The target is a C1q domain-containing protein from Pinctada imbricata, possibly a single domain of it: MLISISEGNRTIAFTVSTSIILRNYNNKIIKYDKVLTNKGSAYNTNTGIFTCPTTGTYVFTWSTMSGVYSNICDATIYHNGNGLLLSSSNEGGGSYEEVASNTLVLTMAVGDRVWIQTGTGTFCNGYPWTGFSGWKI

The starting design is a 78-residue minibinder: GLEGLSPKAKTSVLRFLAELKRFLKEGETAKEERHLFFIFARAVFDMESDNDEPQTLKVEDTRKRFEAQVAFARKELQ

In silico complex, binder last:
């Protein structure tokens, strides 16, 4: 039996969102439970964590949407426990909901973990307004 | 009635009802509907808890409840 050296030629790509609206959800991992795609099965809906299945360069993008009347949804992308970039949808003193997004390009090793974690999450919206995506270049 | 609601919940519900009436009378744009939905969601949160404990709402269930409330109010104004 011949085993191909290119067996790792699998697509690694996900887009997830959450079916819930969060209130007073501070300093917690966002567990995106609504899977739009999860090729390579590297994102785990039970933990909210992407675990790198093969060394390479990855792109991640995530968005947040705050609720009304001076609410905040700040969410940072973490790599192996280190917070890197913030998507901040927050108050300007206004009454209207606000949207923000950010993108991280990162070289990862097998077993590296990435997740989205709130800082201040007084009101965080879910599907279809917000999501978390990642893919290997 | 609003009898039995906490002051926080009563405030949020009354705000929702006022904004709902304005929405139905002044124009039903997608932006204003989205805004009104989040006002509704806040009112639901406040009715379910009078404190700052973490809370969640299912978006789909909340959307259905919101749409029912809007439909009901629309019939009342006819």
């Amino acid at each position: 039996m011949l085993i191909s050296i290119s067996e790792g030629n699998r697509t690694i790509a996900f887009t997830v969102s959450t079916s819930i609206i969060l209130r007073n959800y501070n300093n917690k991992i966002i567990k995106y439970d609504k899977v739009l795609t999860n090729k390579g099965s590297a994102y785990n809906t039970n933990t909210g964590i992407f675990t790198c299945p093969t060394t390479g360069t990855y792109v991640f993008t995530w968005s947040t949407m705050s609720g009304v009347y001076s609410n905040i949804c700040d969410a940072t992308i973490y790599h192996n426990g280190n917070g890197l970039l913030l998507s901040s949808s927050n108050e300007g003193g206004g009454s209207y909901e606000e949207v923000a997004s950010n993108t991280l390009v990162l070289t990862m090793a097998v077993g590296d973990r990435v997740w989205i974690q709130t800082g201040t999450g007084t009101f965080c919206n879910g599907y279809p307004w917000t999501g978390f995506s990642g893919w290997k270049i | 009635g609003l009898e039995g609601l906490s002051p926080k919940a009563k405030t949020s519900v009354l705000r929702f009802l006022a904004e709902l009436k304005r929405f139905l009378k002044e124009g039903e744009t997608a932006k204003e509907e989205r805004h009104l939905f989040f006002i509704f969601a806040r009112a639901v949160f406040d009715m379910e808890s009078d404190n700052d404990e973490p809370q969640t709402l299912k978006v789909e269930d909340t959307r259905k409840r919101f749409e029912a409330q809007v439909a009901f109010a629309r019939k009342e104004l006819q």

The site on the target combines a strand segment (I20 to R23) with loops carrying V68, Y69, S95 to E97, F123, N125 and W129. The binder lays its second helix across these loops, while its Q55, L57 and V59 form backbone hydrogen bonds with target R23, I21 and S19. All structures and binding outcomes here are computer predictions, not measurements. Each step makes one or more replacements in the parent sequence, meaning the best design up to that point.

The first step changes E to K at position 32 and F to H at position 37, both in helix 2, and the modelled interface deteriorates sharply. In the parent sequence, E32 hydrogen-bonds to target Y96 and F37 rests against target I21 and W129. The variant cannot be placed reliably on the target. Reversing a charge or making a hydrophobic contact more polar could each be responsible, and neither replacement is kept.

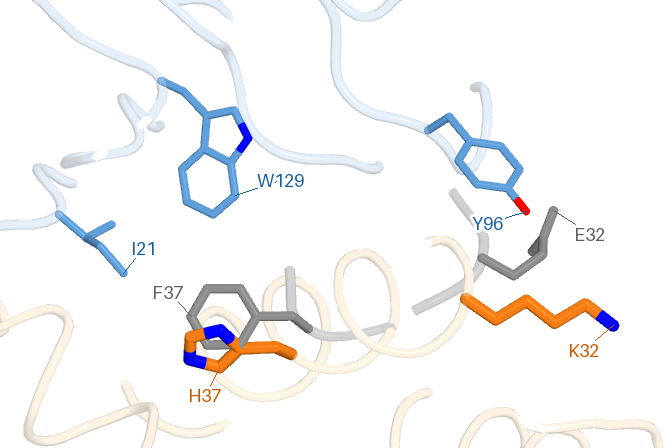
E to K at position 32 and F to H at position 37 near target I21, Y96 and W129, with old side chains gray, new ones orange and target residues blue. These views use one predicted model apiece and draw its polar contacts as dashes; some don't hold up in repeat predictions, and the text doesn't count them.

Changing H to R at position 35, in helix 2, is predicted to boost binding. The histidine lies against target V68, S95 and Y96 and hydrogen-bonds to E97. Arginine gives up V68 and E97 but keeps the other two, and forms hydrogen bonds to Y69 and the backbone of S95. Its longer reach and multiple donor groups probably suit the gap between these loops. R35 enters the parent sequence.

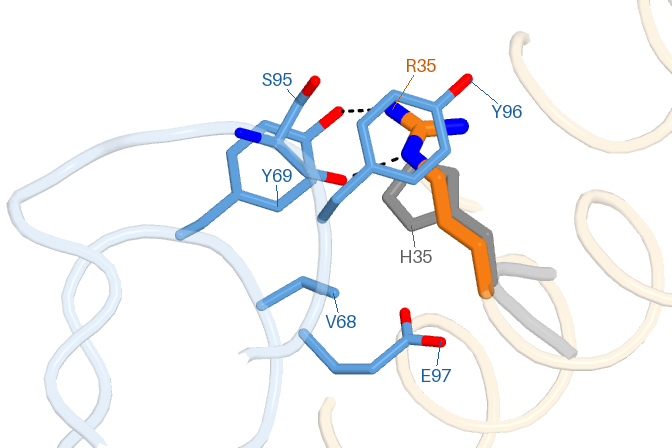
H to R at position 35, with target V68, Y69, S95, Y96 and E97.

The next step pairs R to K at position 34, in helix 2, with Q to W at position 55, in the binder's strand. It underperforms badly in silico. R34 normally forms a salt bridge with target E97 and leans on W129, while Q55 meets target R23 through packing and backbone pairing. With no dependable model of the complex, this step alone cannot separate the two effects, and both are discarded.

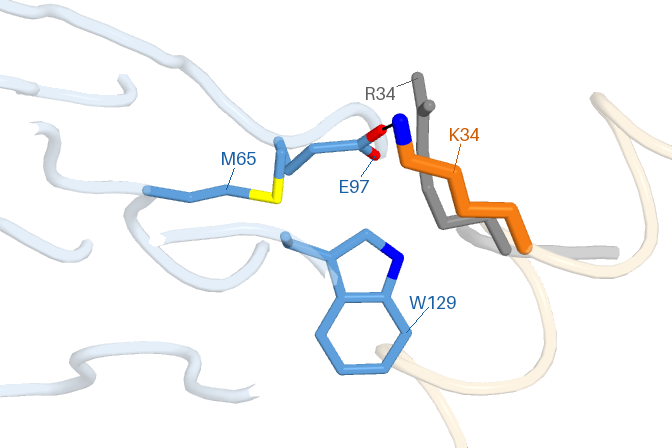
R to K at position 34, with target M65, E97 and W129.

With R to H at position 15, in helix 1, predicted binding is essentially unchanged. Histidine sits against target Y69 as arginine does, suggesting that this contact does not need a long, charged side chain. Elsewhere, binder R34 loses touch with W129, and binder R42 loses its hydrogen bond to the Y69 backbone but also moves away from the like charge of R23. The parent sequence keeps R15.

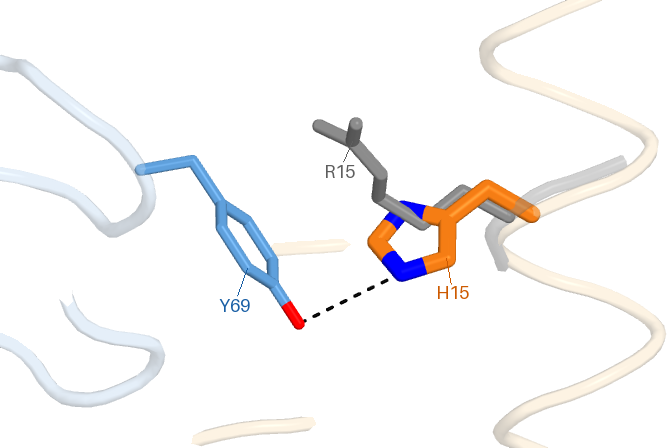
R to H at position 15, beside target Y69.

Replacing E with I at position 53, in the loop before the binder's strand, makes the modelled interaction far weaker. The glutamate only grazes target R23 and N24, so its contacts do not explain why the variant lacks a credible binding mode. A hydrophobic, beta-branched residue may distort the loop, or the negative charge may help near R23. E53 stays.

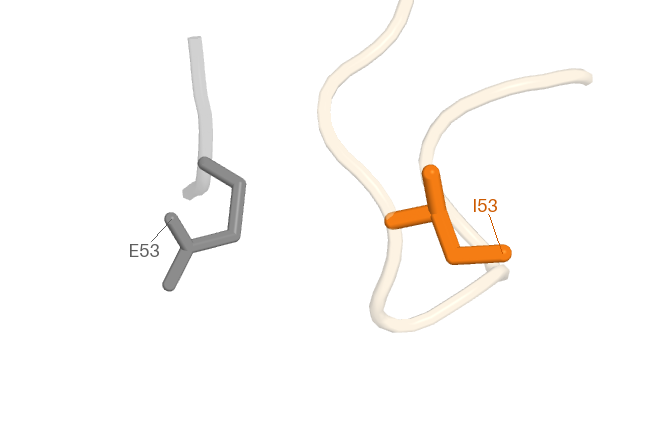
E to I at position 53, with the variant laid onto the earlier design's pose and no target residue close enough to be drawn.

The replacement of R with H at position 34 is predicted to diminish binding. Arginine reaches from helix 2 to target E97 and W129, whereas histidine scarcely meets either and makes no salt bridge. Binder V59 also loses its contact with W129. Histidine is shorter and mostly uncharged at neutral pH, which likely makes it a poor partner for the glutamate. It is not adopted.

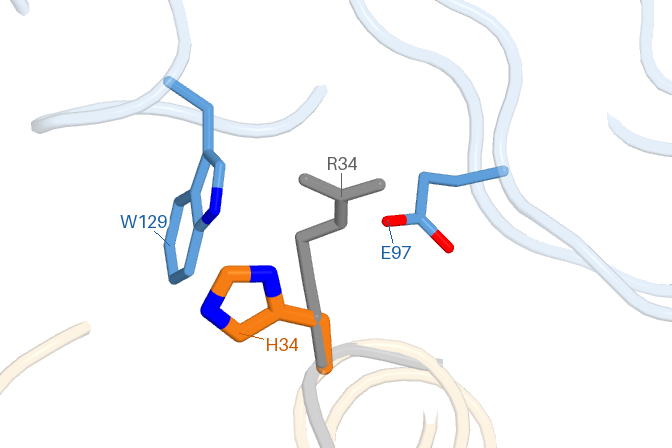
R to H at position 34, with target E97 and W129.

Changing I to V at position 39, also in helix 2, leaves the modelled interface about level. Isoleucine touches target V68 and Y69, and valine, one carbon smaller, reaches only Y69. The contact with V68 therefore seems dispensable here, but nothing is gained by removing it, and I39 remains.

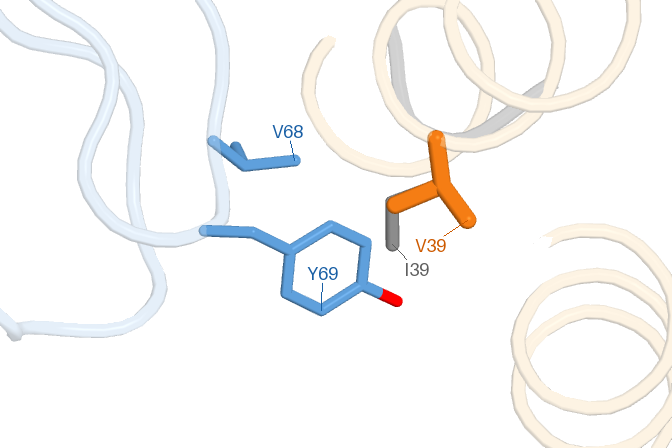
I to V at position 39, with target V68 and Y69.

On its own, R to K at position 34 performs much like the parent sequence in silico. Lysine preserves both the salt bridge to target E97 and the packing against E97 and W129. Set beside the histidine result, this suggests that the position needs a long, positively charged side chain, which either arginine or lysine can supply. R34 is retained.

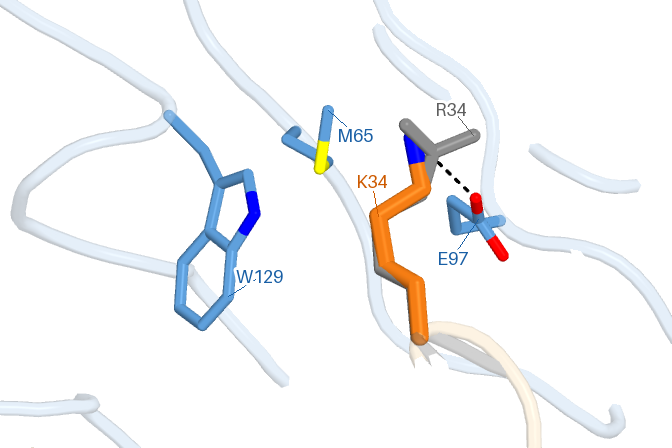
R to K at position 34, with target M65, E97 and W129.

When L becomes M at position 57, in the binder's strand, the modelled interaction gets weaker. Both residues make the same backbone hydrogen bond with target I21, so the contacts offer no explanation. Branched leucine may hold the strand against the rest of the binder better than flexible methionine does. The parent sequence keeps L57.

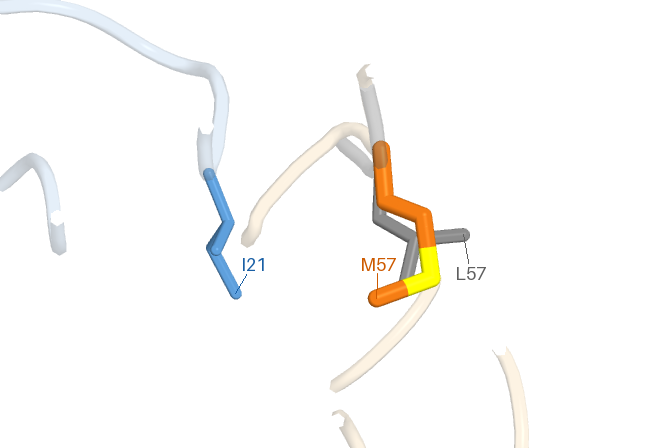
L to M at position 57, beside target I21.

Made alone, Q to W at position 55 is predicted to diminish binding severely. Glutamine lies along target R23 while its backbone pairs with that residue, and with tryptophan no trustworthy complex emerges. The bulky indole may fit poorly at this strand edge. This replacement is enough to account for the earlier result with K34, which is neutral by itself. Q55 stays.

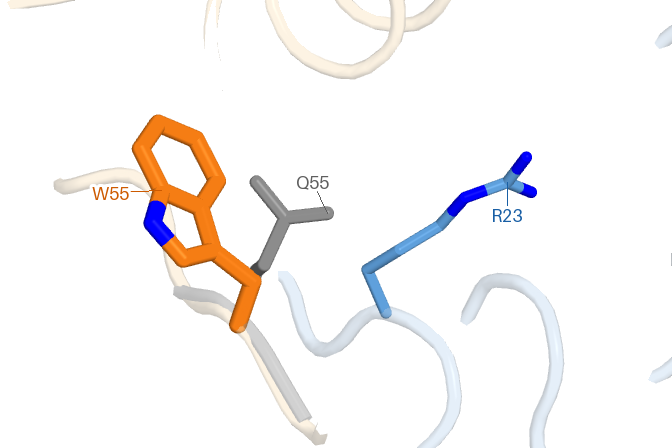
Q to W at position 55, beside target R23.

With F to I at position 45, in helix 2, the modelled interface deteriorates drastically. The phenylalanine ring spans target I21, R23 and F123, linking the strand segment to a loop, and the isoleucine variant finds no convincing position on the target. Since isoleucine is also hydrophobic, the size and flat shape of the ring probably matter. F45 is kept.

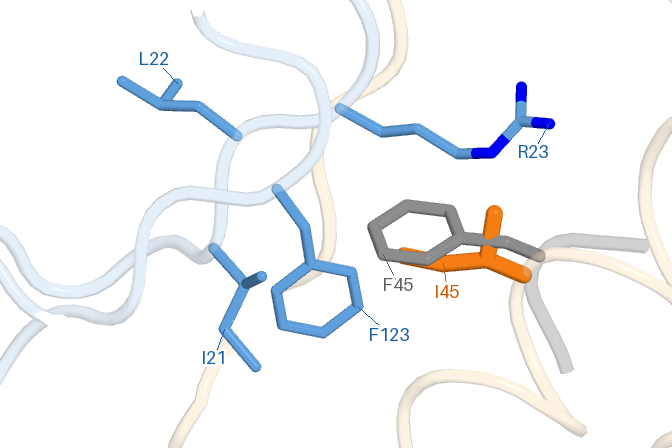
F to I at position 45, with target I21, L22, R23 and F123.

A step combining R to Y at position 15 with Q to G at position 55 underperforms in silico. On helix 1, tyrosine keeps the packing against target Y69 and adds a hydrogen bond to it. In the strand, glycine maintains the backbone pairing with target R23 but has no side chain to lay against it. Binder F45 gains a backbone hydrogen bond to R23, and binder R42 moves away from that residue's charge. A more flexible strand could outweigh these apparent gains, though neither replacement is isolated. Both are dropped.

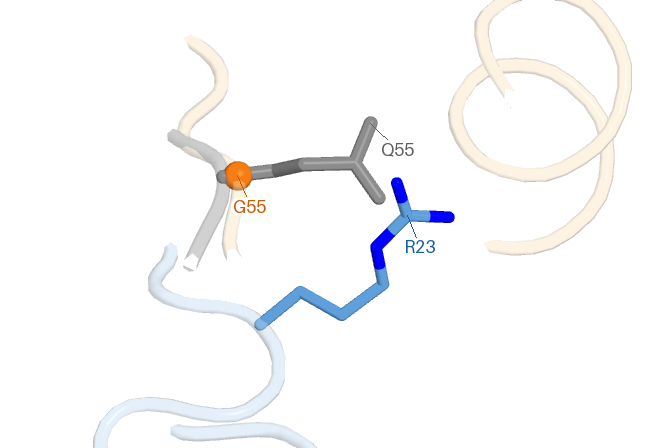
Q to G at position 55, beside target R23.

Changing Q to L at position 55 makes the modelled interaction much weaker. In place of glutamine's packing and backbone pairing with target R23, there is no reliable bound arrangement at all. Leucine is close to glutamine in size, so bulk alone cannot explain both this result and the one for tryptophan. A polar side chain appears to suit this spot better than a hydrophobic one, and Q55 again remains.

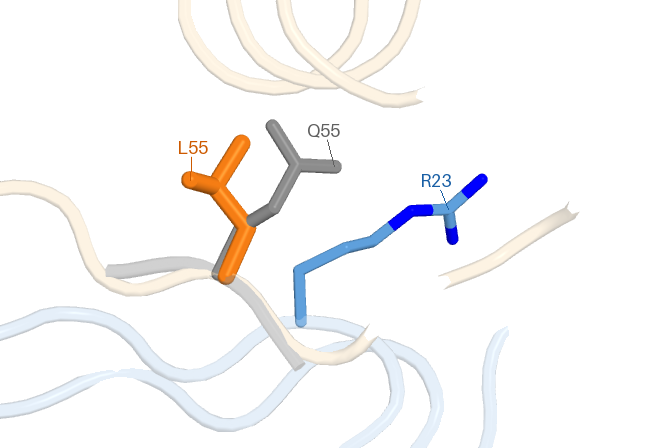
Q to L at position 55, beside target R23.

Together, E to L at position 19, in helix 1, and R to Y at position 42, in helix 2, make little difference to predicted binding. E19 only brushes target Y69, and leucine has no consistent contact. R42 hydrogen-bonds to the backbone of target V68 and Y69 but sits near the positive R23. Tyrosine instead packs against Y69 and F123, and its backbone hydrogen-bonds to R23. Meanwhile, binder E32 and R34 lose packing on Y96 and E97 respectively, and R35 loses its hydrogen bond to Y69. Gains and losses may cancel, and the pair is not carried forward.

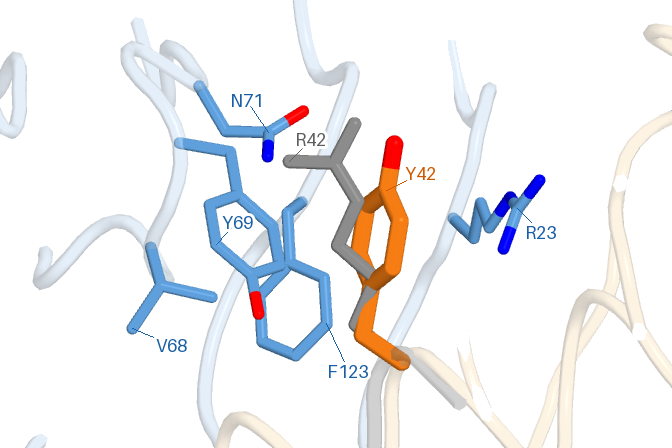
R to Y at position 42, with target R23, V68, Y69, N71 and F123.

With R to L at position 42, the modelled interface improves. Leucine gives up arginine's hydrogen bonds to the target backbone, removes the positive charge near R23 and settles against Y69 and F123. Binder R35 trades its hydrogen bond to Y69 for one to S95. A nonpolar residue plausibly suits these aromatic neighbours. Tyrosine reaches the same two rings without a net gain, perhaps because of its bulk or the accompanying replacement at position 19. L42 joins the parent sequence.

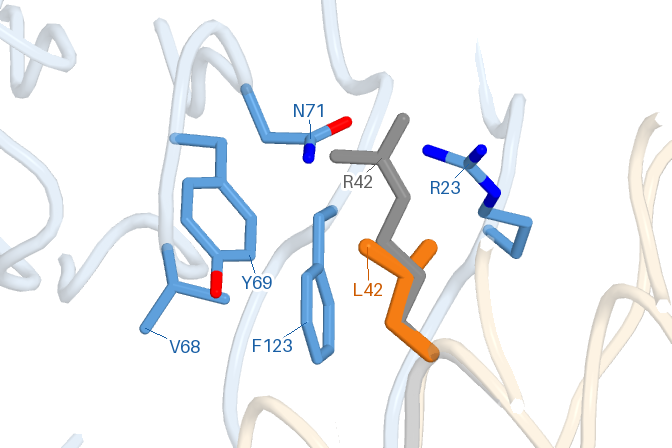
R to L at position 42, with target R23, V68, Y69, N71 and F123.

The combination of K to R at position 8, in helix 1, and F to N at position 38, in helix 2, outperforms the parent sequence in silico. Position 8 remains a positive charge near target R23. F38 touches target M65, V68, E97, F123, N125 and W129, whereas the smaller asparagine keeps V68 and F123 and hydrogen-bonds to N125. Binder A41 now reaches F123, while Q55 stops packing against R23 and keeps its backbone pairing. Exchanging a large ring for a polar bond may let the helix seat better, but neither replacement is tested alone, so the gain belongs to the pair. Both are carried forward.

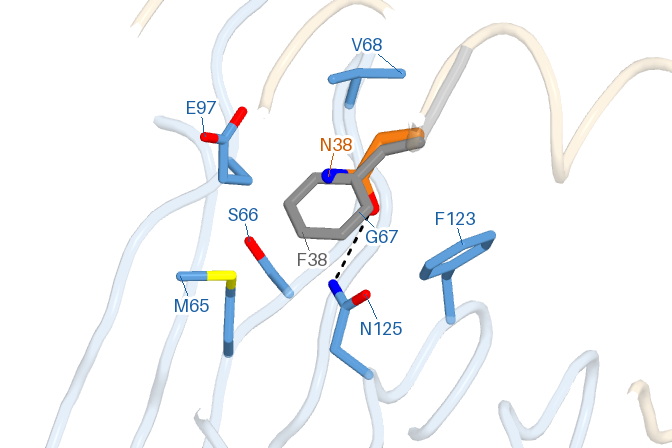
F to N at position 38, with target M65, V68, E97, F123 and N125 among the surrounding residues.

Predicted binding holds steady with E to G at position 26, in helix 1. Neither residue makes a lasting contact with the target, which probably explains why losing the side chain has so little effect. The parent sequence keeps E26.

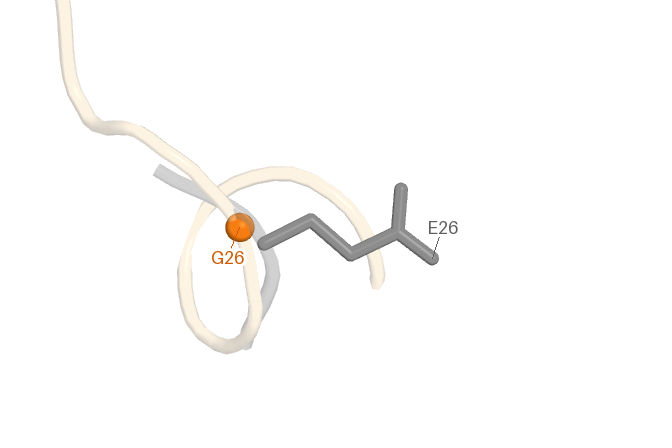
E to G at position 26, with no target residue close enough to be drawn.

For A to E at position 68, in the binder's helix 3, the modelled interaction is about as strong as before. Both alanine and glutamate stay clear of the target, so the added charge appears to have no partner there. A68 is left in place.

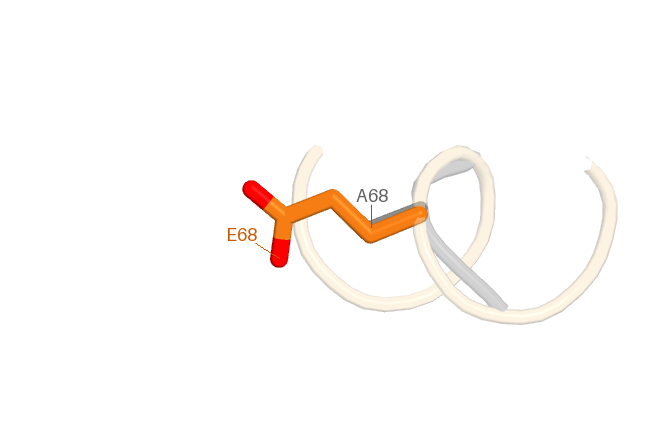
A to E at position 68, with no target residue close enough to be drawn.

Changing F to R at position 45, in helix 2, along with R to N at position 63, in helix 3, is predicted to diminish binding greatly. F45 covers target I21, R23 and F123, while R63 only skims W129, and the variant yields no dependable complex. Position 45 is the likelier cause, given the isoleucine result and the positive charge now introduced near R23, but a contribution from position 63 cannot be excluded. Neither replacement is kept.

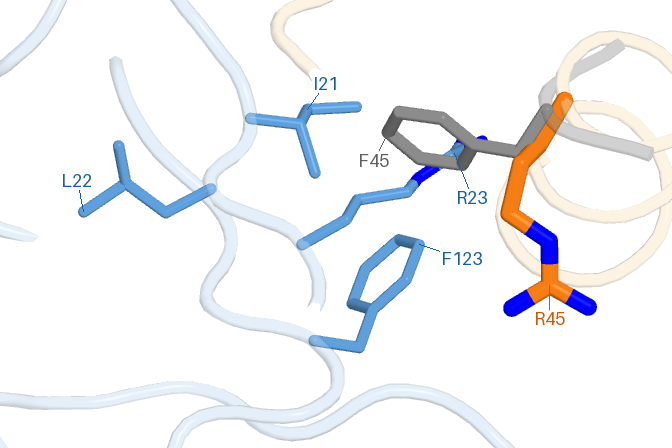
F to R at position 45, with target I21, L22, R23 and F123.

The best design overall carries K to R at position 8, H to R at position 35, F to N at position 38 and R to L at position 42. It far outperforms the starting design in silico, and its interface is predicted with confidence. Its sequence is: GLEGLSPRAKTSVLRFLAELKRFLKEGETAKEERRLFNIFALAVFDMESDNDEPQTLKVEDTRKRFEAQVAFARKELQ

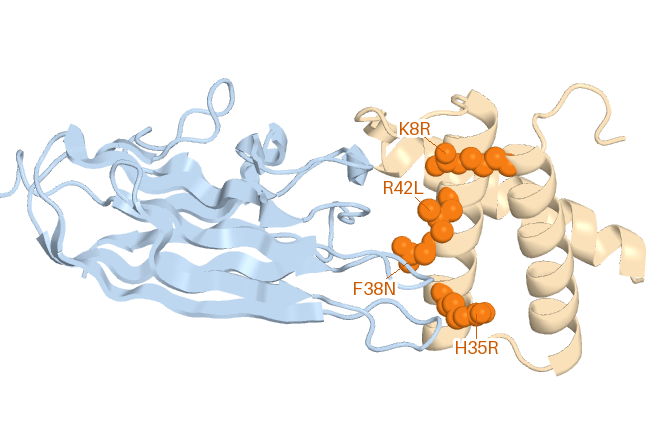
The whole final complex, with the target pale blue, the binder pale orange and the side chains that differ from the start shown as orange spheres.

For this target, the predictions favor a helix that matches each part of the site with a suitable side chain. Binder position 34 wants arginine or lysine to reach target E97, and position 35 does better with arginine than histidine beside S95 and Y96. Around target F123, the favored arrangement is leucine at position 42 and phenylalanine at position 45, whose ring also covers I21 and R23. Asparagine at position 38 supplies a hydrogen bond to N125, though its support comes only in combination with R8. Alongside the helix, the best design pairs its backbone with target S19, I21 and R23, with polar glutamine preferred at position 55 and leucine at position 57.

The predictions argue against tryptophan or leucine at position 55, isoleucine at position 53, methionine at position 57, histidine at position 34 and loss of the ring at position 45. E32 and F37 are best preserved until they are tested separately. Positions 15 and 39 tolerate the modest replacements tried there singly, and positions 26 and 68, away from the interface, appear to leave room for variation.